Designing a nanobody against a phage replisome organizer protein

Our target is the phage replisome organizer protein from Lactococcus lactis subsp. cremoris: MEKEKKTETEELFSNYFSIFTNLSKKNLSRRAMALQVFITLSYEQKERSVIGANNYVEYYKSKNPGDNEAKFSINAYEFLSNMMFEEYQQKVKVKKETLGGLI

Our starting nanobody, numbered sequentially along the chain, is: QVQLQESGGGLVQAGGSLRLSCAASGNVTSTDDMGWYRQAPGKEREFVAGISTDGTVYADSVKGRFTISRDNAKNTVYLQMNSLKPEDTAVYYCAAIKVDTDERYWGQGTQVTVSS

Co-folded model of the target and the binder:
Amino acid sequence: MEKEKKTETEELFSNYFSIFTNLSKKNLSRRAMALQVFITLSYEQKERSVIGANNYVEYYKSKNPGDNEAKFSINAYEFLSNMMFEEYQQKVKVKKETLGGLI
Amino acid sequence: QVQLQESGGGLVQAGGSLRLSCAASGNVTSTDDMGWYRQAPGKEREFVAGISTDGTVYADSVKGRFTISRDNAKNTVYLQMNSLKPEDTAVYYCAAIKVDTDERYWGQGTQVTVSS
């Protein structure tokens, strides 16, 4: 049971961290710092961090297509340490300024 | 170890222009990245514009209206904001990003208010 909980934490962190390294390779150097924060989170917060990371990455790419390497994105450590994932629990709507929409 | 001082914010009418400045001191060099972010009340802090040795990057919402530039002799970065809209109203934050560590340093922010 404790062994399974450690495996779930490792799996959740692997998912969390891979989302950020897939966004930007700059995150590779921050694994240890991000992990130290991640293990202090409640289980529910760990799950919410994965949700938040996915939504943030989708949001960032949609708003900043010119930042191909996501150099200016928030990194995986700051996203956890500042509890930023709580702001990204739902998909952030990207308003499209279309000819058929708002002018 | 890094200190950032923003200036140039204020109140401006829609369609107007403002130029923001961010003077950097401490351990920031011309090879480090610098950028502007903004945060409106009740919204997430969002990226606006960045400058690196590879060039400049803009958020889609400001592309064509805002221009970031850097004066290495003054260790200062600028954001020229043209064709301002009420939705540009926010606190604008300067950031310095150490390229080797991605450690971020933030200024205190400067308010930009665009009235209709």

Every structure you'll meet, and every effect on binding, comes from computation rather than experiment.

We begin with I51→F/T101→W. The binder's I51, in CDR2, only grazes target F72, while the backbone of T101, in CDR3, hydrogen bonds to target R30. The thing to know about this pair is that it greatly weakens the predicted interaction. No reliable bound structure emerges. The large rings may not fit, but we can't say which substitution is responsible. The starting design remains the current lead.

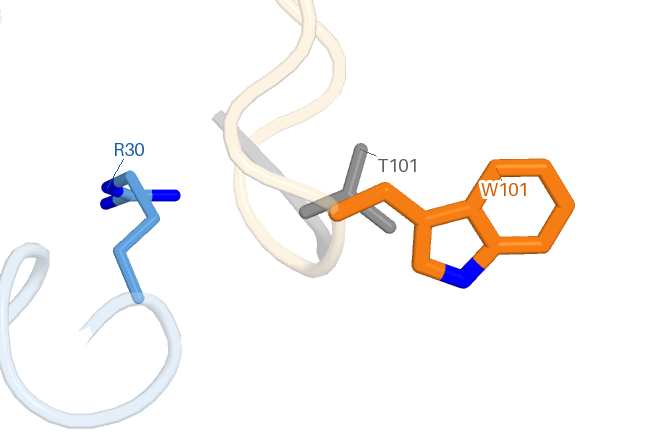
T101→W is overlaid on the earlier pose near R30, with the old side chain gray, the new one orange and target residues blue. In every panel, a dashed line is a polar contact in that particular model; some don't hold up in repeat predictions, and the text doesn't count them.

Next is D102→G, in CDR3. The aspartate rests against target K26, forms a salt bridge with it, and hydrogen bonds to target N75 through both backbone and side chain. So let's talk about the result: it badly hurts predicted binding, and the mutant can't be placed with confidence. Glycine has no side chain to offer either partner, and it probably loosens the loop too.

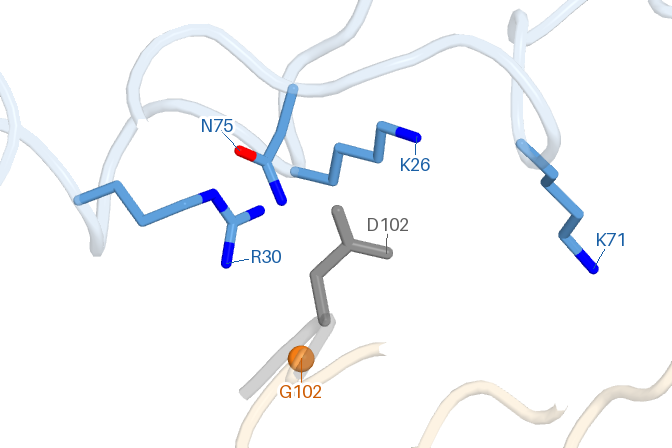
D102→G is overlaid on the earlier pose with target K26, R30, K71 and N75.

Now take G50→N, in CDR2, where the glycine just brushes target F72. If I had to sum up the prediction, it'd be much worse. The binding position becomes uncertain. My inference is that glycine leaves room for the phenylalanine ring, and asparagine crowds it with a polar group.

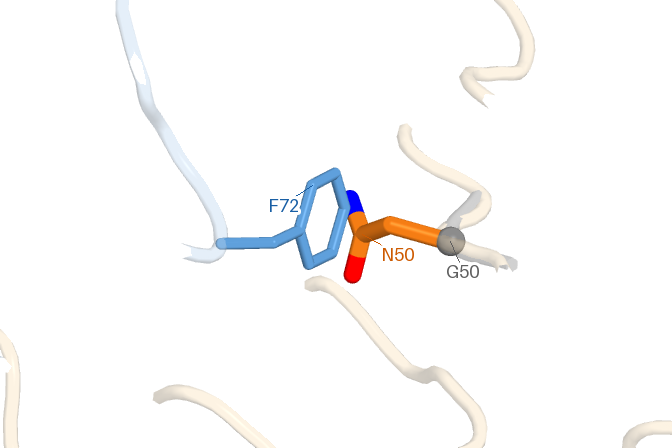
G50→N is overlaid on the earlier pose beside target F72.

With D102→N, we return to the aspartate that holds target K26 and N75. The thing to know here is that it strengthens the predicted interaction, so this mutant becomes the current lead. Asparagine gives up the salt bridge and the side-chain bond to N75. It still lies against K26, hydrogen bonds to that lysine's backbone, and keeps its own backbone bond to N75.

Elsewhere, binder D33 takes over the salt bridge to K26 and binder R104 moves clear of that positive charge, although binder D54 now sits near the like-charged target E69. Keeping aspartate's shape while the neighbors rearrange may be what lets asparagine do what glycine can't.

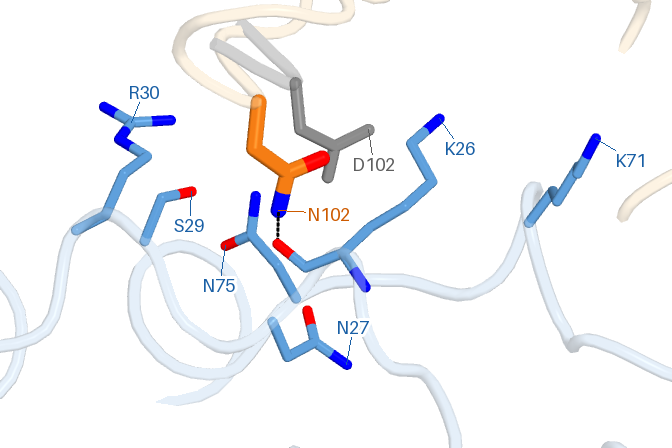
D102→N is shown with target K26, R30, K71 and N75.

That brings us to D33→K, in CDR1. This aspartate pairs with target K26 and leans on target F72. What does it do to predicted binding? It hurts it severely, leaving no dependable complex. Reversing the charge presumably turns attraction to K26 into repulsion, so we keep D33.

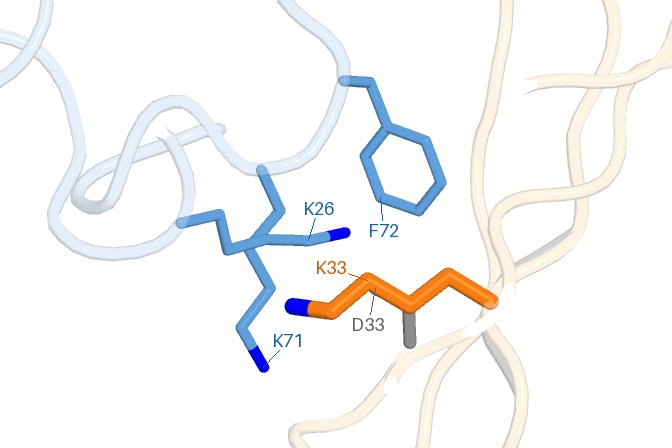
D33→K is overlaid on the earlier pose with target K26, K71 and F72.

Consider S52→D, at a CDR2 serine that hydrogen bonds to target K71. In two words, the prediction is far worse. You might expect an acid to suit a lysine, yet no trustworthy arrangement is found. Perhaps the space is too tight, or another negative charge is unwelcome near binder D33 and D54.

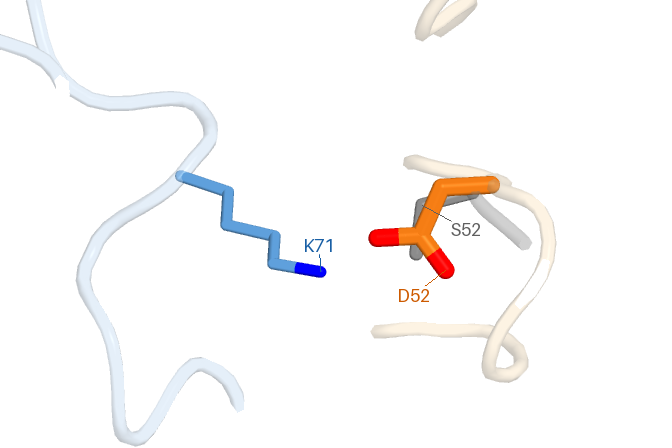
S52→D is overlaid on the earlier pose beside target K71.

The next mutant is D54→K/A59→T, both in CDR2. D54 forms a salt bridge with target K71 but is close to the negative target E69, and A59 hardly reaches target K63 and N64. The thing to know about these two is that together they strengthen the predicted interaction. Both are carried into the current lead, alongside N102.

K54 forms a salt bridge with E69, while T59 hydrogen bonds to N64 and the backbone of K63. Binder D33 switches from target K26 to K71, the lysine that D54 has let go. Relieving a repulsion and adding hydrogen bonds could each help, and this mutant can't divide the credit.

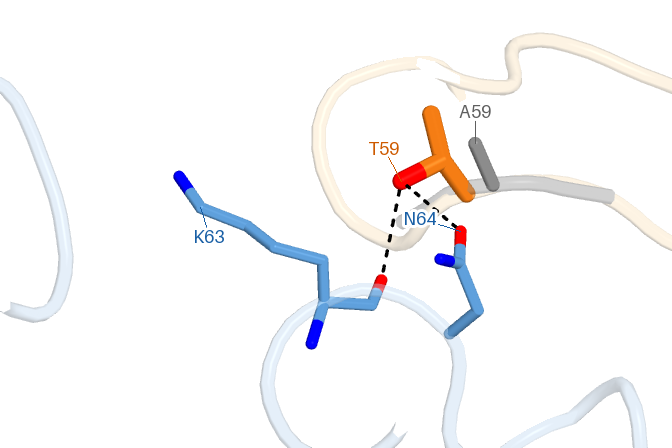
A59→T is shown with target K63 and N64.

Now we try S52→L/R104→Y. S52 at this point rests against target K71. R104, in CDR3, is again near target K26, but it also hydrogen bonds to the target backbone at F72 and S73, contacts I74 and forms a salt bridge with E78. As for predicted binding, the pair hurts it greatly, and the binder has no convincing placement. Tyrosine can't supply arginine's salt bridge, though the leucine could equally be the trouble.

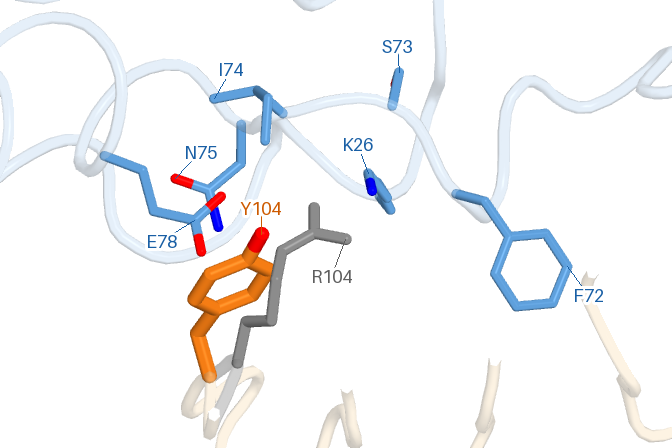
R104→Y is overlaid on the earlier pose with target K26, F72, S73, I74 and E78.

We revisit D33→K, now that the aspartate pairs with target K71 while still touching F72. If I had to sum it up, it'd be far worse in the prediction, again without a reliable complex. Whichever target lysine is its partner, this position seems to face positive charge, so D33 stays.

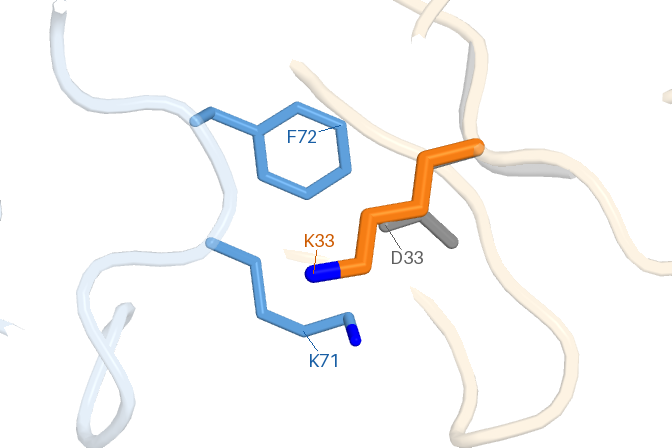
D33→K is overlaid on the earlier pose with target K71 and F72.

Here is S52→L by itself, replacing the serine that lies against target K71. The thing to know is that it sharply weakens the predicted interaction. Leucine contacts both K71 and F72, but binder K54 loses its salt bridge to target E69. The extra bulk may displace the loop, which would fit the aspartate result too. Since leucine alone does so much damage, the earlier pair tells us little about R104→Y.

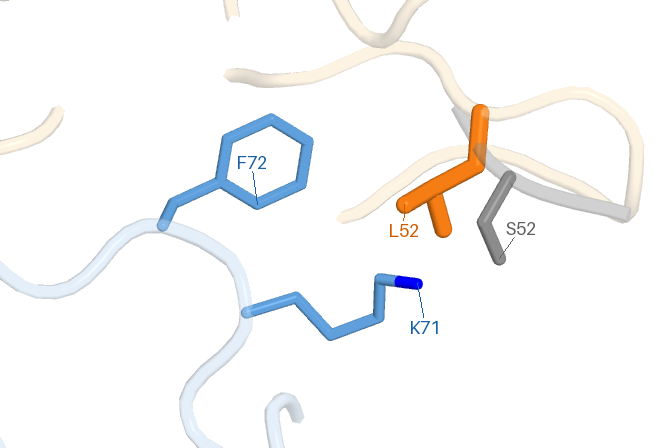
S52→L is shown with target K71 and F72.

Let's talk about T59→W, at the threonine that hydrogen bonds to target N64 and the backbone of K63. It is predicted to hurt binding a great deal. Tryptophan lies against K63 but makes neither hydrogen bond. A broad ring is apparently a poor trade for a small, well-placed hydroxyl, and we keep T59.

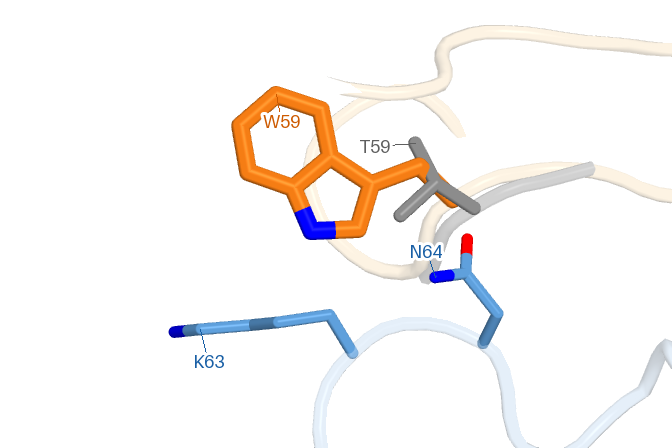
T59→W is shown with target K63 and N64.

Over in CDR3, we have I97→T/T101→A. I97 sits against target F72, and T101 now only skims target S29 and R30. My summary of the prediction would be much worse. The binder shifts on the target, and neither new residue holds a lasting contact. Losing hydrophobic support for F72 is a plausible cause, but the two substitutions aren't tested separately, and neither is kept.

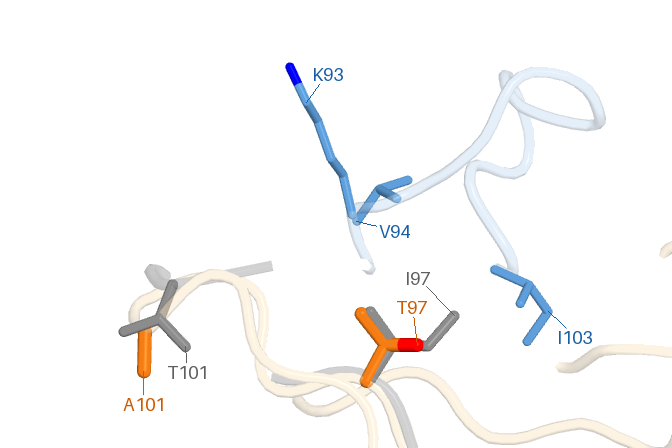
I97→T/T101→A is shown with the old binder laid onto the new pose, along with target K93, V94 and I103.

We come back to G50→N on the current lead, where the glycine still makes only glancing contact with target F72. The thing to know is that it weakens the predicted interaction drastically, and the placement is again uncertain. The same result in two backgrounds suggests that the space glycine leaves matters more than its slight contact.

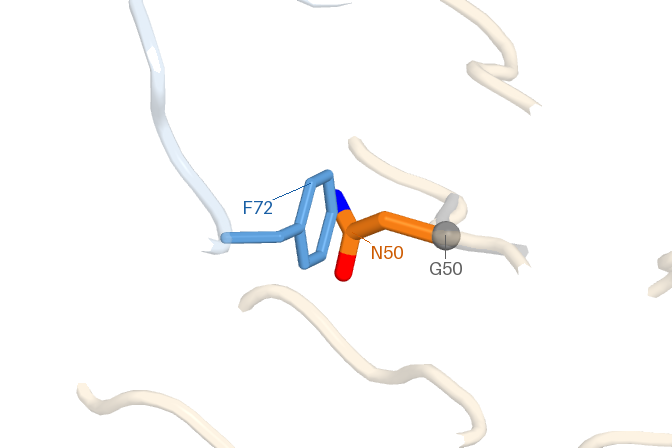
G50→N is overlaid on the earlier pose next to target F72.

Let's talk about T59→I, which again replaces the threonine bonded to target K63 and N64. It hurts predicted binding badly. Isoleucine scarcely meets N64, and the neighboring binder D60 loses both its backbone hydrogen bond to K63 and its contact with target P65. Isoleucine branches as threonine does but lacks the hydroxyl. Taken with tryptophan, that suggests this site prefers something small and polar.

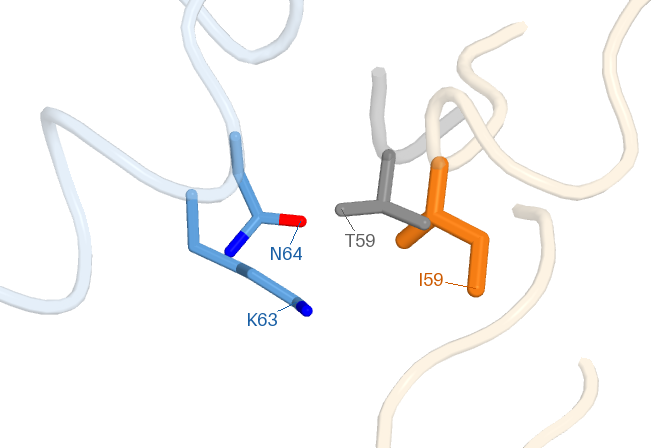
T59→I is shown with target K63 and N64.

Then there is I97→Y/T101→E, changing the isoleucine on target F72 and the threonine at the edge of target S29 and R30. Summed up briefly, the prediction is far worse, with no credible bound structure. Tyrosine might crowd F72, and any attraction between glutamate and R30 isn't enough to rescue the pair. We have no firm contacts to settle the cause.

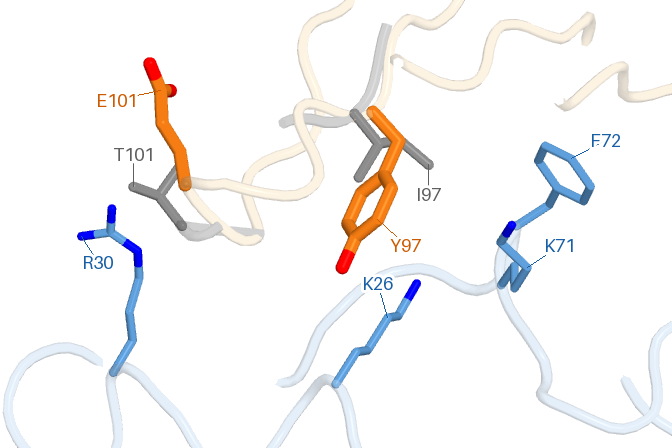
I97→Y/T101→E is shown with target K26, R30, K71 and F72.

Our next substitution is K54→Y, at the CDR2 lysine that forms a salt bridge with target E69. The thing to know about it is that it greatly weakens the predicted interaction, and the binder can't be positioned reliably. Aspartate and lysine each find an opposite charge here, at target K71 and E69 respectively. A bulky, neutral ring can form neither salt bridge, which may explain the loss.

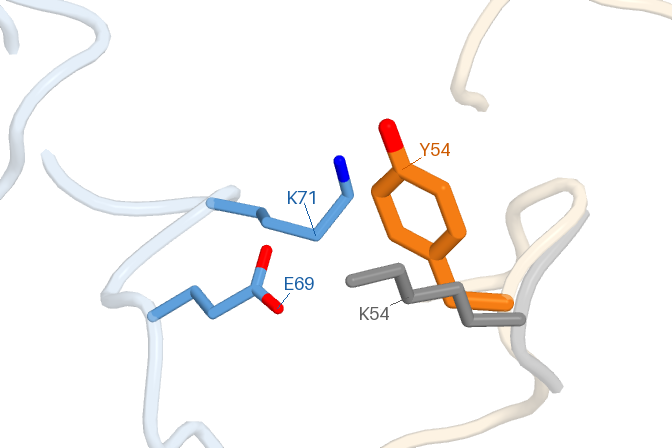
K54→Y is overlaid on the earlier pose with target E69 and K71.

Let's talk about N102→D, which restores the starting residue in CDR3. The asparagine currently touches target K26 and hydrogen bonds through its backbone to target N75. The substitution helps predicted binding, and this mutant becomes the current lead. Aspartate regains the salt bridge to K26 and the side-chain bond to N75. Binder R104 adds a hydrogen bond to the backbone of target K71, and framework W106 now contacts target I74 and hydrogen bonds to E78.

Why would both directions of one swap help? The background has changed. When asparagine first came in, binder D33 took over K26, but D33 has since moved to K71. That probably leaves K26 in need of an acidic partner again.

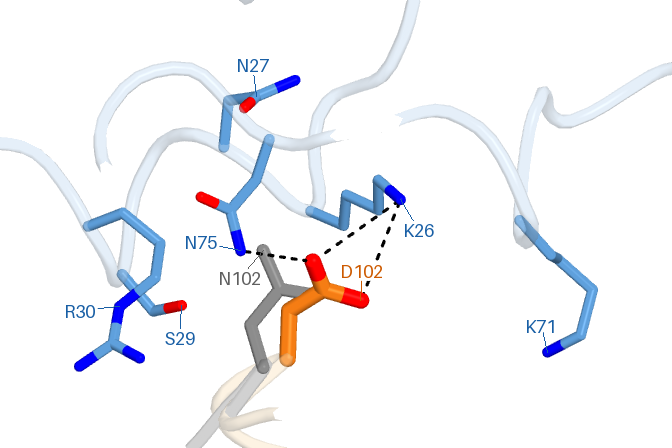
N102→D is shown with target K26, R30, K71 and N75.

That mutant is our best overall. It differs from the start only by D54→K/A59→T, and it is predicted to bind far better, with a confidently modelled interface. Its sequence is: QVQLQESGGGLVQAGGSLRLSCAASGNVTSTDDMGWYRQAPGKEREFVAGISTKGTVYTDSVKGRFTISRDNAKNTVYLQMNSLKPEDTAVYYCAAIKVDTDERYWGQGTQVTVSS

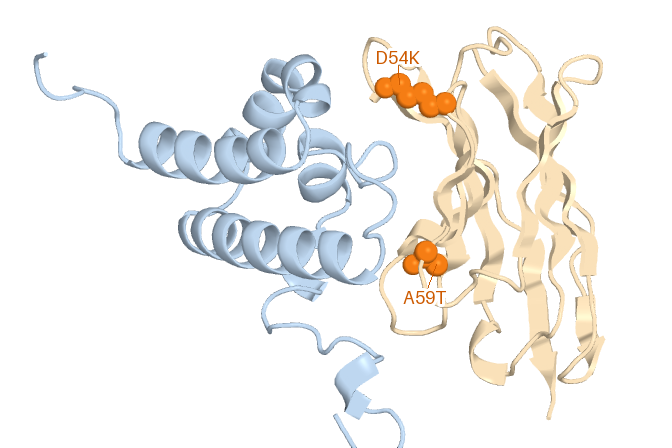
The final complex is shown with the target pale blue, the binder pale orange and the side chains that differ from the start as orange spheres.

So what does this target want from a binder? The predictions favor a close fit around target F72. Binder F47, V57 and I97 supply hydrophobic contact, D33 lies alongside, and Y37 hydrogen bonds to its backbone. Nearby, they favor glycine at binder position 50 and a small serine at 52.

They also favor matched charges, with binder D33 on target K71, D102 on K26 and R104 on E78. Lysine at binder position 54 is preferred to tyrosine, although its bridge to target E69 is not a steady feature of the final model. Binder position 59 does best with threonine, whose hydrogen bonds to target K63 and N64 sit beside the backbone bond from binder D60. Framework E44, E46 and W106 extend the interface to target Y88, Y59 and I74 respectively, though no mutant tests them.

On the binder, the predictions argue against lysine at 33, larger side chains at 50 and 52, bulky hydrophobic ones at 59, and glycine at 102. And they favor rechecking a charged position whenever its neighbors change, because the preferred residue can depend on which target lysine still needs a partner.